# Side-chain choices for a minibinder against DsbD

The binder covered a surface of the Myxococcota thiol:disulfide interchange protein DsbD made up of a short helical stretch and several neighbouring loops, where aromatic side chains lay among polar and positively charged ones.

Target sequence: MSLLTVVPLLVGGCIEPPEREADADSTHAKADAPTSAKRQATIPADGWNDNIAWRGFEEGLKEAKSSGMPVMMVVHTDWCGNCQKLKRTFNADAKLEQLSERFVMVHVNQDDNPEATLYGPDGQYIPRVMFLDANGNVDQGLQNPNRPSRFRYFYTPQEDLVATMRRALDQHGNKS

Starting binder, 68 residues: GSSEKERLLREMREEGAETARRNMWVNTEELNEHELVALVEIIIGDGDYDADRMRELFEQYEEVMRRQ

Backbone model:
């Protein structure tokens, strides 16, 4: 017999949410209390690491605006060979996974989402990894430093994407 | 000289055309010389497909550029 908590029907001048029913207590509030919970993904990872809290394009941009968090956006397709290689980096790099908790993480399939073409400052090649401020503006300077002119948002598995993530957080992440 | 450089650029475009289209959604006919070199560096650095011919072409291109 679980701890079935009786909902007291109350009363009072308190700021209590007393409507009724089964959301009053004991473990309810305490279980979800103050420790920051890890955010849950709202879309499937589709191979981009099941431990990362992935958002779709529209929802991610809304969350960034309301939370003030920067965005890390990966534009890809399902058939792209270089995307498959980059997925391996996303699944294998523990620092990337750890840092991802400080971003709104968005992945978007360009074949299915024509709006992704708006996020291509130097073209629509795939994959592209871009960093946006909380208002959804691409910070074009947060590019792969090995590529100064074209394919600036393309990374091989050997190139240091984590370094760019750190620069993004320095610019847009830690406001306090 | 100049004709050797132009031949090497043409050969690199042809060698990379299918790979760029299939793996990156890039049309090599639309790239200028600097952009093509950037693409070639991606192809030879990637390792996901056989790039031996591209590497040989790029080495010859680099040698031509050093002589200039």
């Amino acid at each position: 017999m679980s701890l079935l908590t009786v909902v007291p029907l109350l009363v009072g001048g308190c700021i209590e949410p007393p409507e009724r029913e089964a959301d009053a207590d004991s473990t309810h509030a305490k279980a979800d209390a103050p420790t920051s919970a890890k955010r849950q993904a709202t879309i499937p990872a589709d191979g981009w690491n099941d431990n990362i809290a992935w958002r779709g394009f529209e929802e991610g941009l809304k969350e960034a605006k309301s939370s003030g968090m920067p965005v890390m956006m990966v534009v890809h397709t399902d058939w792209c060979g270089n995307c498959q290689k980059l997925k391996r980096t996303f699944n294998a790099d523990a620092k990337l996974e750890q840092l991802s908790e400080r971003f709104v993480m968005v992945h978007v399939n360009q074949d299915d989402n024509p709006e992704a073409t708006l996020y291509g400052p130097d073209g629509q090649y795939i994959p592209r990894v871009m960093f946006l401020d909380a208002n959804g503006n691409v910070d074009q300077g947060l590019q792969n430093p090995n590529r100064p002119s074209r394919f600036r948002y393309f990374y091989t598995p050997q190139e240091d994407l984590v370094a760019t993530m750190r620069r993004a957080l320095d610019q847009h992440g830690n406001k306090s | 000289g100049s004709s050797e450089k132009e031949r090497l650029l043409r050969e690199m475009r042809e060698e990379g055309a299918e790979t760029a289209r299939r793996n990156m959604w890039v049309n090599t006919e639309e790239l200028n010389e600097h952009e093509l070199v950037a693409l070639v560096e991606i192809i030879i650095g990637d390792g996901d497909y056989d790039a031996d011919r591209m590497r040989e072409l790029f080495e010859q291109y680099e040698e031509v550029m050093r002589r200039q």

All structures and changes in binding described here came from computation, with nothing measured at the bench. Each design added one substitution to the incumbent, meaning the best design so far, and was compared with it.

## The two helices

The first design carried N23F in binder helix 1, where the asparagine rested against target G81. Introduced into this binder, N23F was a predicted setback for binding. The variant could not be placed reliably on the target, so it was only a guess that the ring needed more room than the site offered.

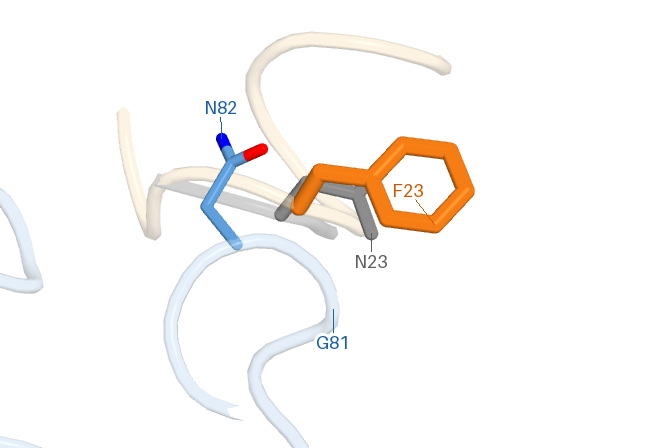
Binder substitution N23F, with the old side chain in gray, the new one in orange and target G81 and N82 in blue. Dashes in these pictures mark polar contacts in a single prediction; the text follows the consensus of the predictions, so the two can differ.

In helix 2, I42Y replaced an isoleucine nestled against target R147, F151 and F154. The prediction was that it greatly impaired binding. No dependable bound arrangement emerged, perhaps because tyrosine was too long for the space between those residues.

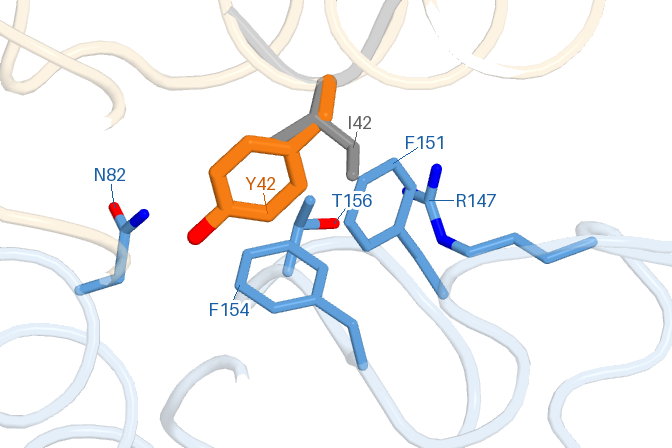
I42Y laid onto the earlier design's pose, with target N82, R147, F151, F154 and T156.

T19Y changed a helix 1 threonine that had no lasting contact with the target. In the modelled complex, this was a strongly affinity-enhancing change. The tyrosine formed a hydrogen bond with target N82, and binder W25 picked up a contact with target T77. The longer side chain probably carried its hydroxyl across a gap that threonine could not span. This design became the incumbent.

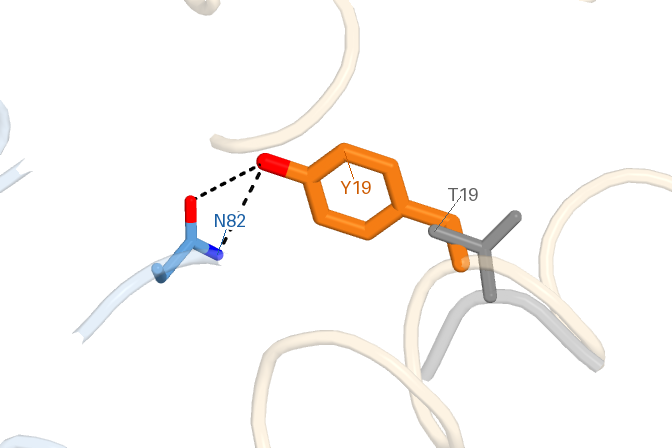
T19Y beside target N82.

## The loops flanking helix 2

G47P replaced a glycine in the loop after helix 2, also without a steady partner on the target. It was a predicted improvement for binding and was carried forward. The proline only grazed target Q158, which hardly explained the gain. Because proline restricts the backbone, it may have held the loop nearer its bound shape.

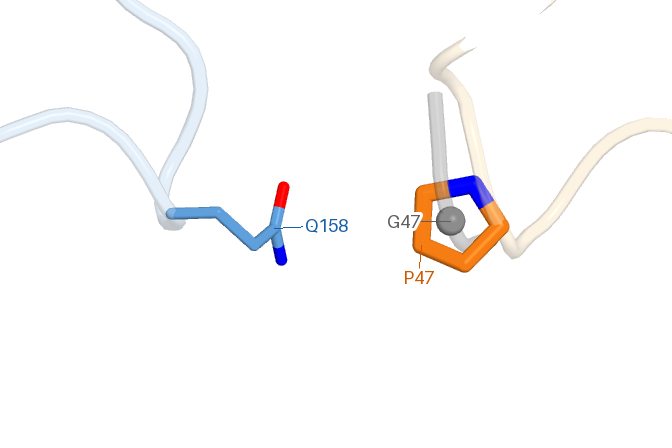
G47P beside target Q158.

Next door, D46Y replaced an aspartate that formed a salt bridge with target K85. The substitution was expected to impair binding severely, and the variant had no trustworthy placement on the target. A neutral tyrosine could not reproduce the charge pair, and its bulk may have added to the cost.

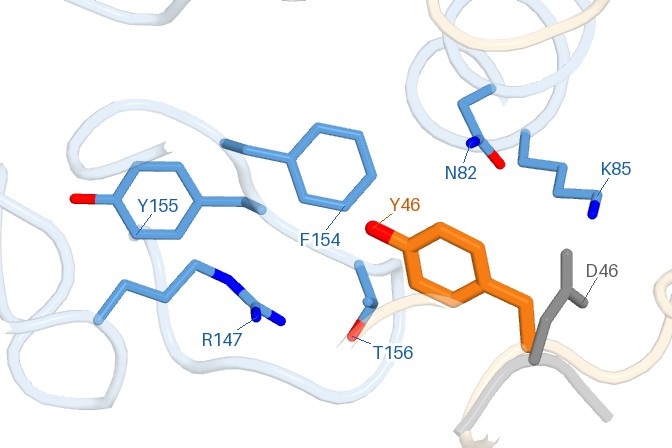
D46Y laid onto the earlier design's pose, with target residues including N82, K85, R147 and F154.

In the loop before helix 2, L31F changed a leucine that just brushed target R150. The variant was computed to reduce affinity. Its ring lay against target F151 and binder A38 gained contact with target R150, but binder V26 lost its hold on F151. The ring may have displaced existing packing without making up for it.

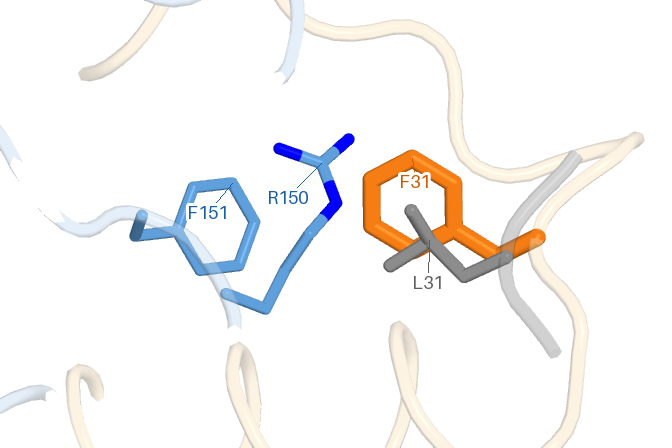
L31F with target R150 and F151.

## The end of helix 1 and the adjoining loop

In the incumbent, binder N23 lay against target G81 and N82 and made two hydrogen bonds to N82 involving backbone atoms. Introduced here, N23L was a large predicted setback. Leucine kept all those contacts, yet binder Y19 lost its hydrogen bond to target N82, and binder D48 no longer leaned on target K85. A nonpolar residue of similar size apparently unsettled the surrounding interface.

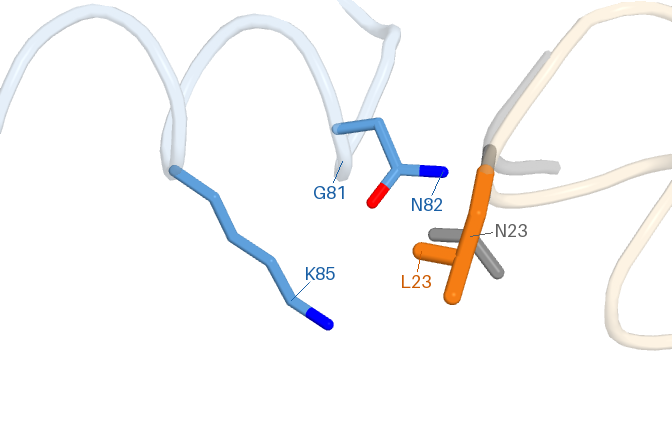
N23L with target G81, N82 and K85.

N23G removed that same side chain from its place against target G81 and N82. It was predicted to impair binding badly. The backbone hydrogen bonds survived, but the packing on both residues disappeared, as did that of binder D48 on target K85. With phenylalanine, leucine and glycine all behind it, asparagine seemed to offer a suitable combination of size and polarity.

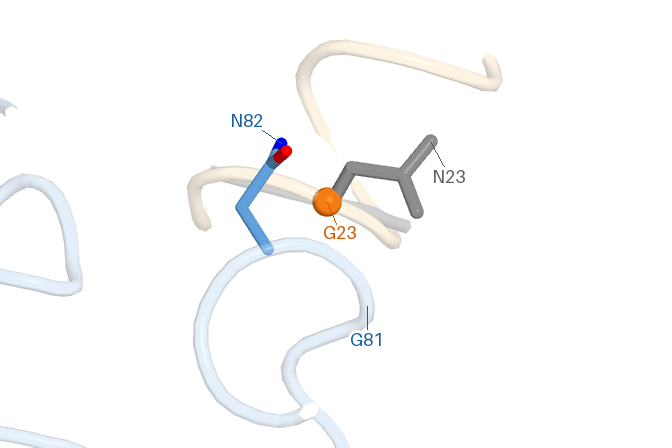
N23G with target G81 and N82.

W25G removed a loop tryptophan that touched target W79, Q110 and I126. For the modelled complex, this was an affinity-enhancing change, and it joined T19Y+G47P in the incumbent. Glycine scarcely reached W79 and I126, while binder A38 gained contact with target R150 and binder V26 lost contact with target F151. Those two shifts had also accompanied L31F, so the contacts did not explain the gain. Possibly glycine relieved strain in the loop.

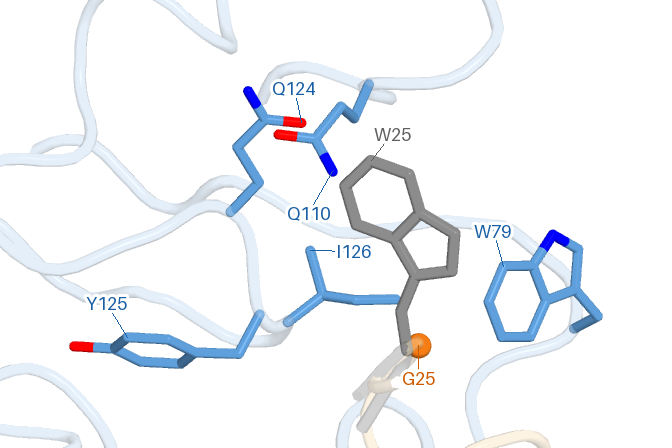
W25G with target W79, Q110, Q124, Y125 and I126.

## The face of helix 2

I42Y was then tried in this incumbent, where the isoleucine still sat against target R147, F151 and F154. It was a major setback for predicted binding. Tyrosine kept R147 and F154, reached target T156 and hydrogen-bonded to target N82, but gave up F151. Binder Y19 lost its own bond to N82, while binder H34 gained one to target S149. The new contacts apparently did not repay the ones they displaced.

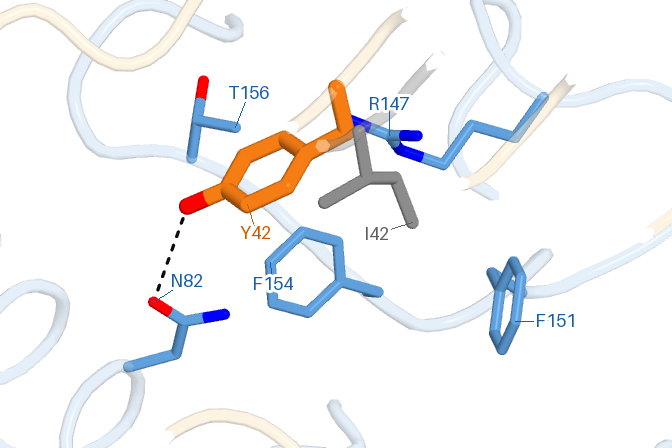
I42Y among target N82, R147, F151, F154 and T156.

I42F put a ring without the hydroxyl into the same cluster of target residues. It too was expected to impair binding greatly. Phenylalanine touched target N82, R147, F154 and T156, and again F151 was lost. That pointed to the ring's shape as the likely problem, with compact, branched isoleucine fitting better.

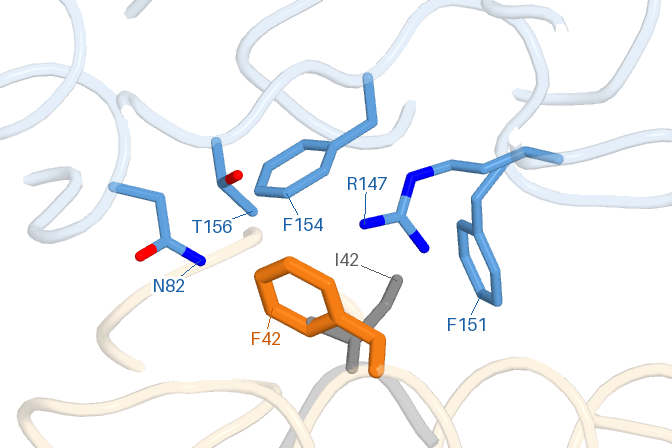
I42F among target N82, R147, F151, F154 and T156.

One turn earlier, L39F replaced a leucine resting on target F151. The variant was roughly affinity-neutral in the computed complex, so leucine stayed. Phenylalanine met the same partner, suggesting that this position had room for a ring but little to gain from one.

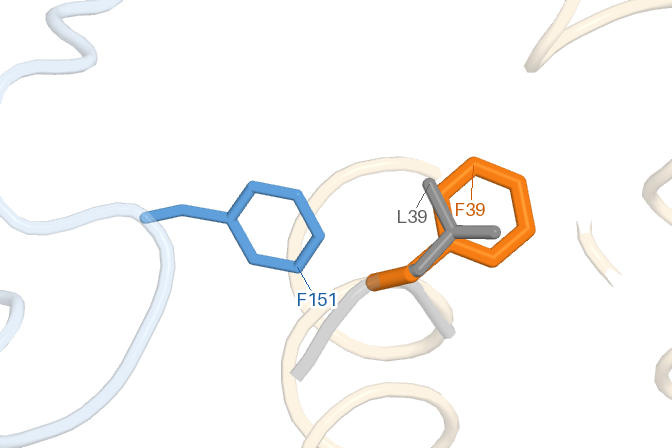
L39F beside target F151.

## Along helix 1

R22I changed an arginine whose backbone was hydrogen-bonded to the backbone of target G81. Introduced into this binder, it was about neutral for predicted binding and was not kept. Isoleucine made the same bond, which presumably depended little on the side chain.

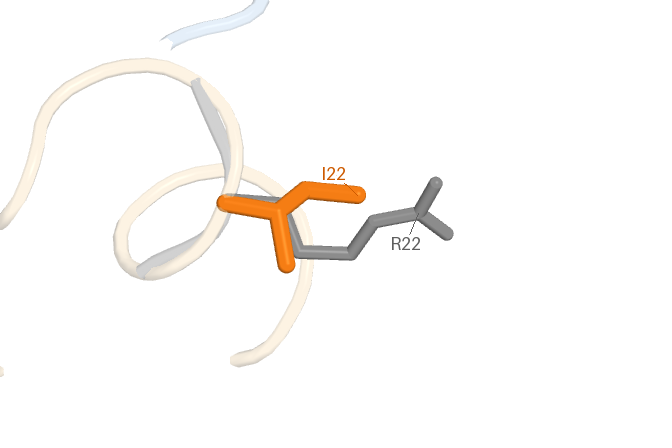
R22I, with no target residue near enough to draw.

E11L replaced a glutamate that made no consistent contact with the target. It was predicted to make little difference to binding, and the incumbent stood. Leucine found no partner either, probably because the position lay too far from the interface.

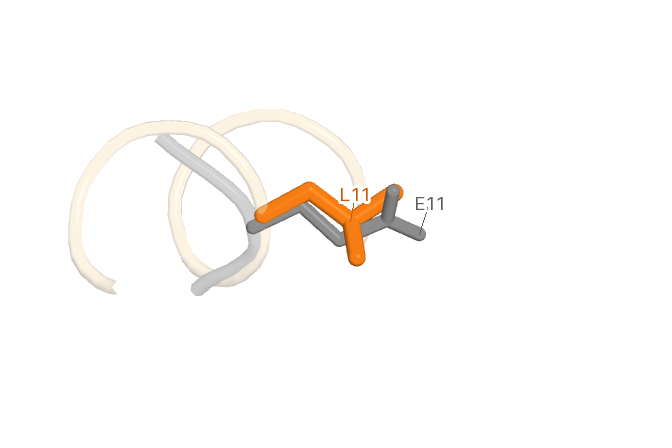
E11L, with no target residue close enough to be shown.

R22L returned to the arginine that shared a backbone hydrogen bond with target G81. In the modelled complex, the change was essentially affinity-neutral, and arginine was retained. The bond persisted, as it had with isoleucine, supporting the idea that this position contributed through its main chain.

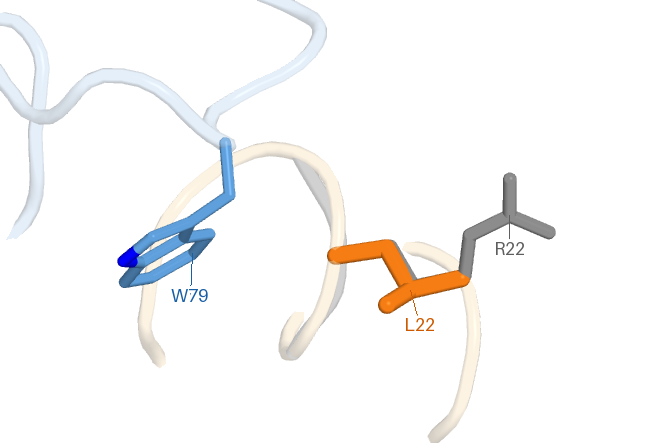
R22L near target W79.

M24Y replaced a methionine that lay against target F151 and F154 and formed a backbone hydrogen bond with target I126. It was a large predicted setback for binding. The binder adopted a different pose, with tyrosine against target Y125 and F151 and without the I126 bond or the F154 contact. A rigid ring probably could not follow the path taken by flexible methionine.

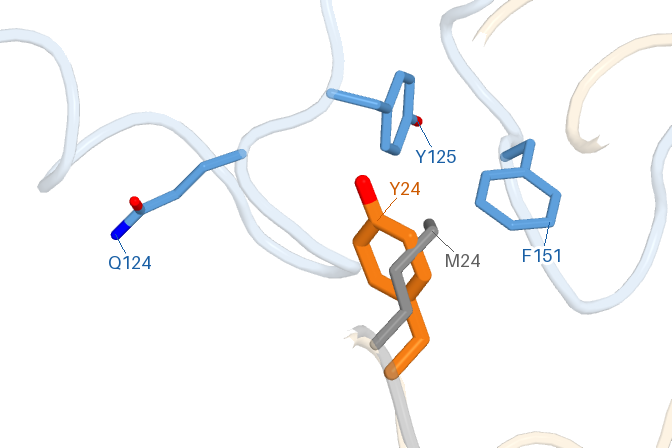
M24Y with the old binder laid onto the new pose, showing target Q124, Y125 and F151.

## The interface as a whole

The best design was T19Y+W25G+G47P. It was predicted to bind far better than the starting binder, and its interface was modelled with confidence.

Final sequence: GSSEKERLLREMREEGAEYARRNMGVNTEELNEHELVALVEIIIGDPDYDADRMRELFEQYEEVMRRQ

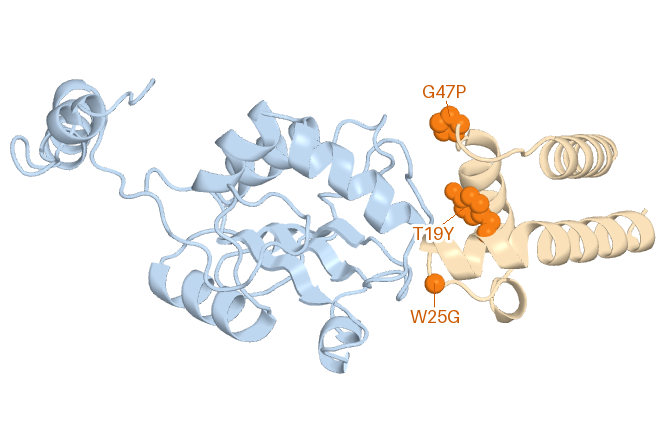
The final complex, with the target in pale blue, the binder in pale orange and the side chains that differ from the start as orange spheres.

Against the target's helical stretch, the predictions favored polar partners: a tyrosine at binder position 19 to reach target N82, an asparagine at 23 against target G81 and N82, and an acidic residue at 46 to pair with target K85, as binder D48 also did. Against target F151 and F154, they favored nonaromatic hydrophobic side chains, namely methionine at binder position 24 and isoleucine at 42, with binder A38 and L39 also covering F151.

In the binder's loops, glycine at 25 and proline at 47 were preferred, possibly for their effects on the backbone, while positions 11, 22 and 39 tolerated the substitutions tried. The predictions argued against aromatic rings at binder positions 23, 24, 31, 42 and 46, and against trading N23 for leucine or glycine. Added bulk was favored only at positions that had lacked a steady contact with the target.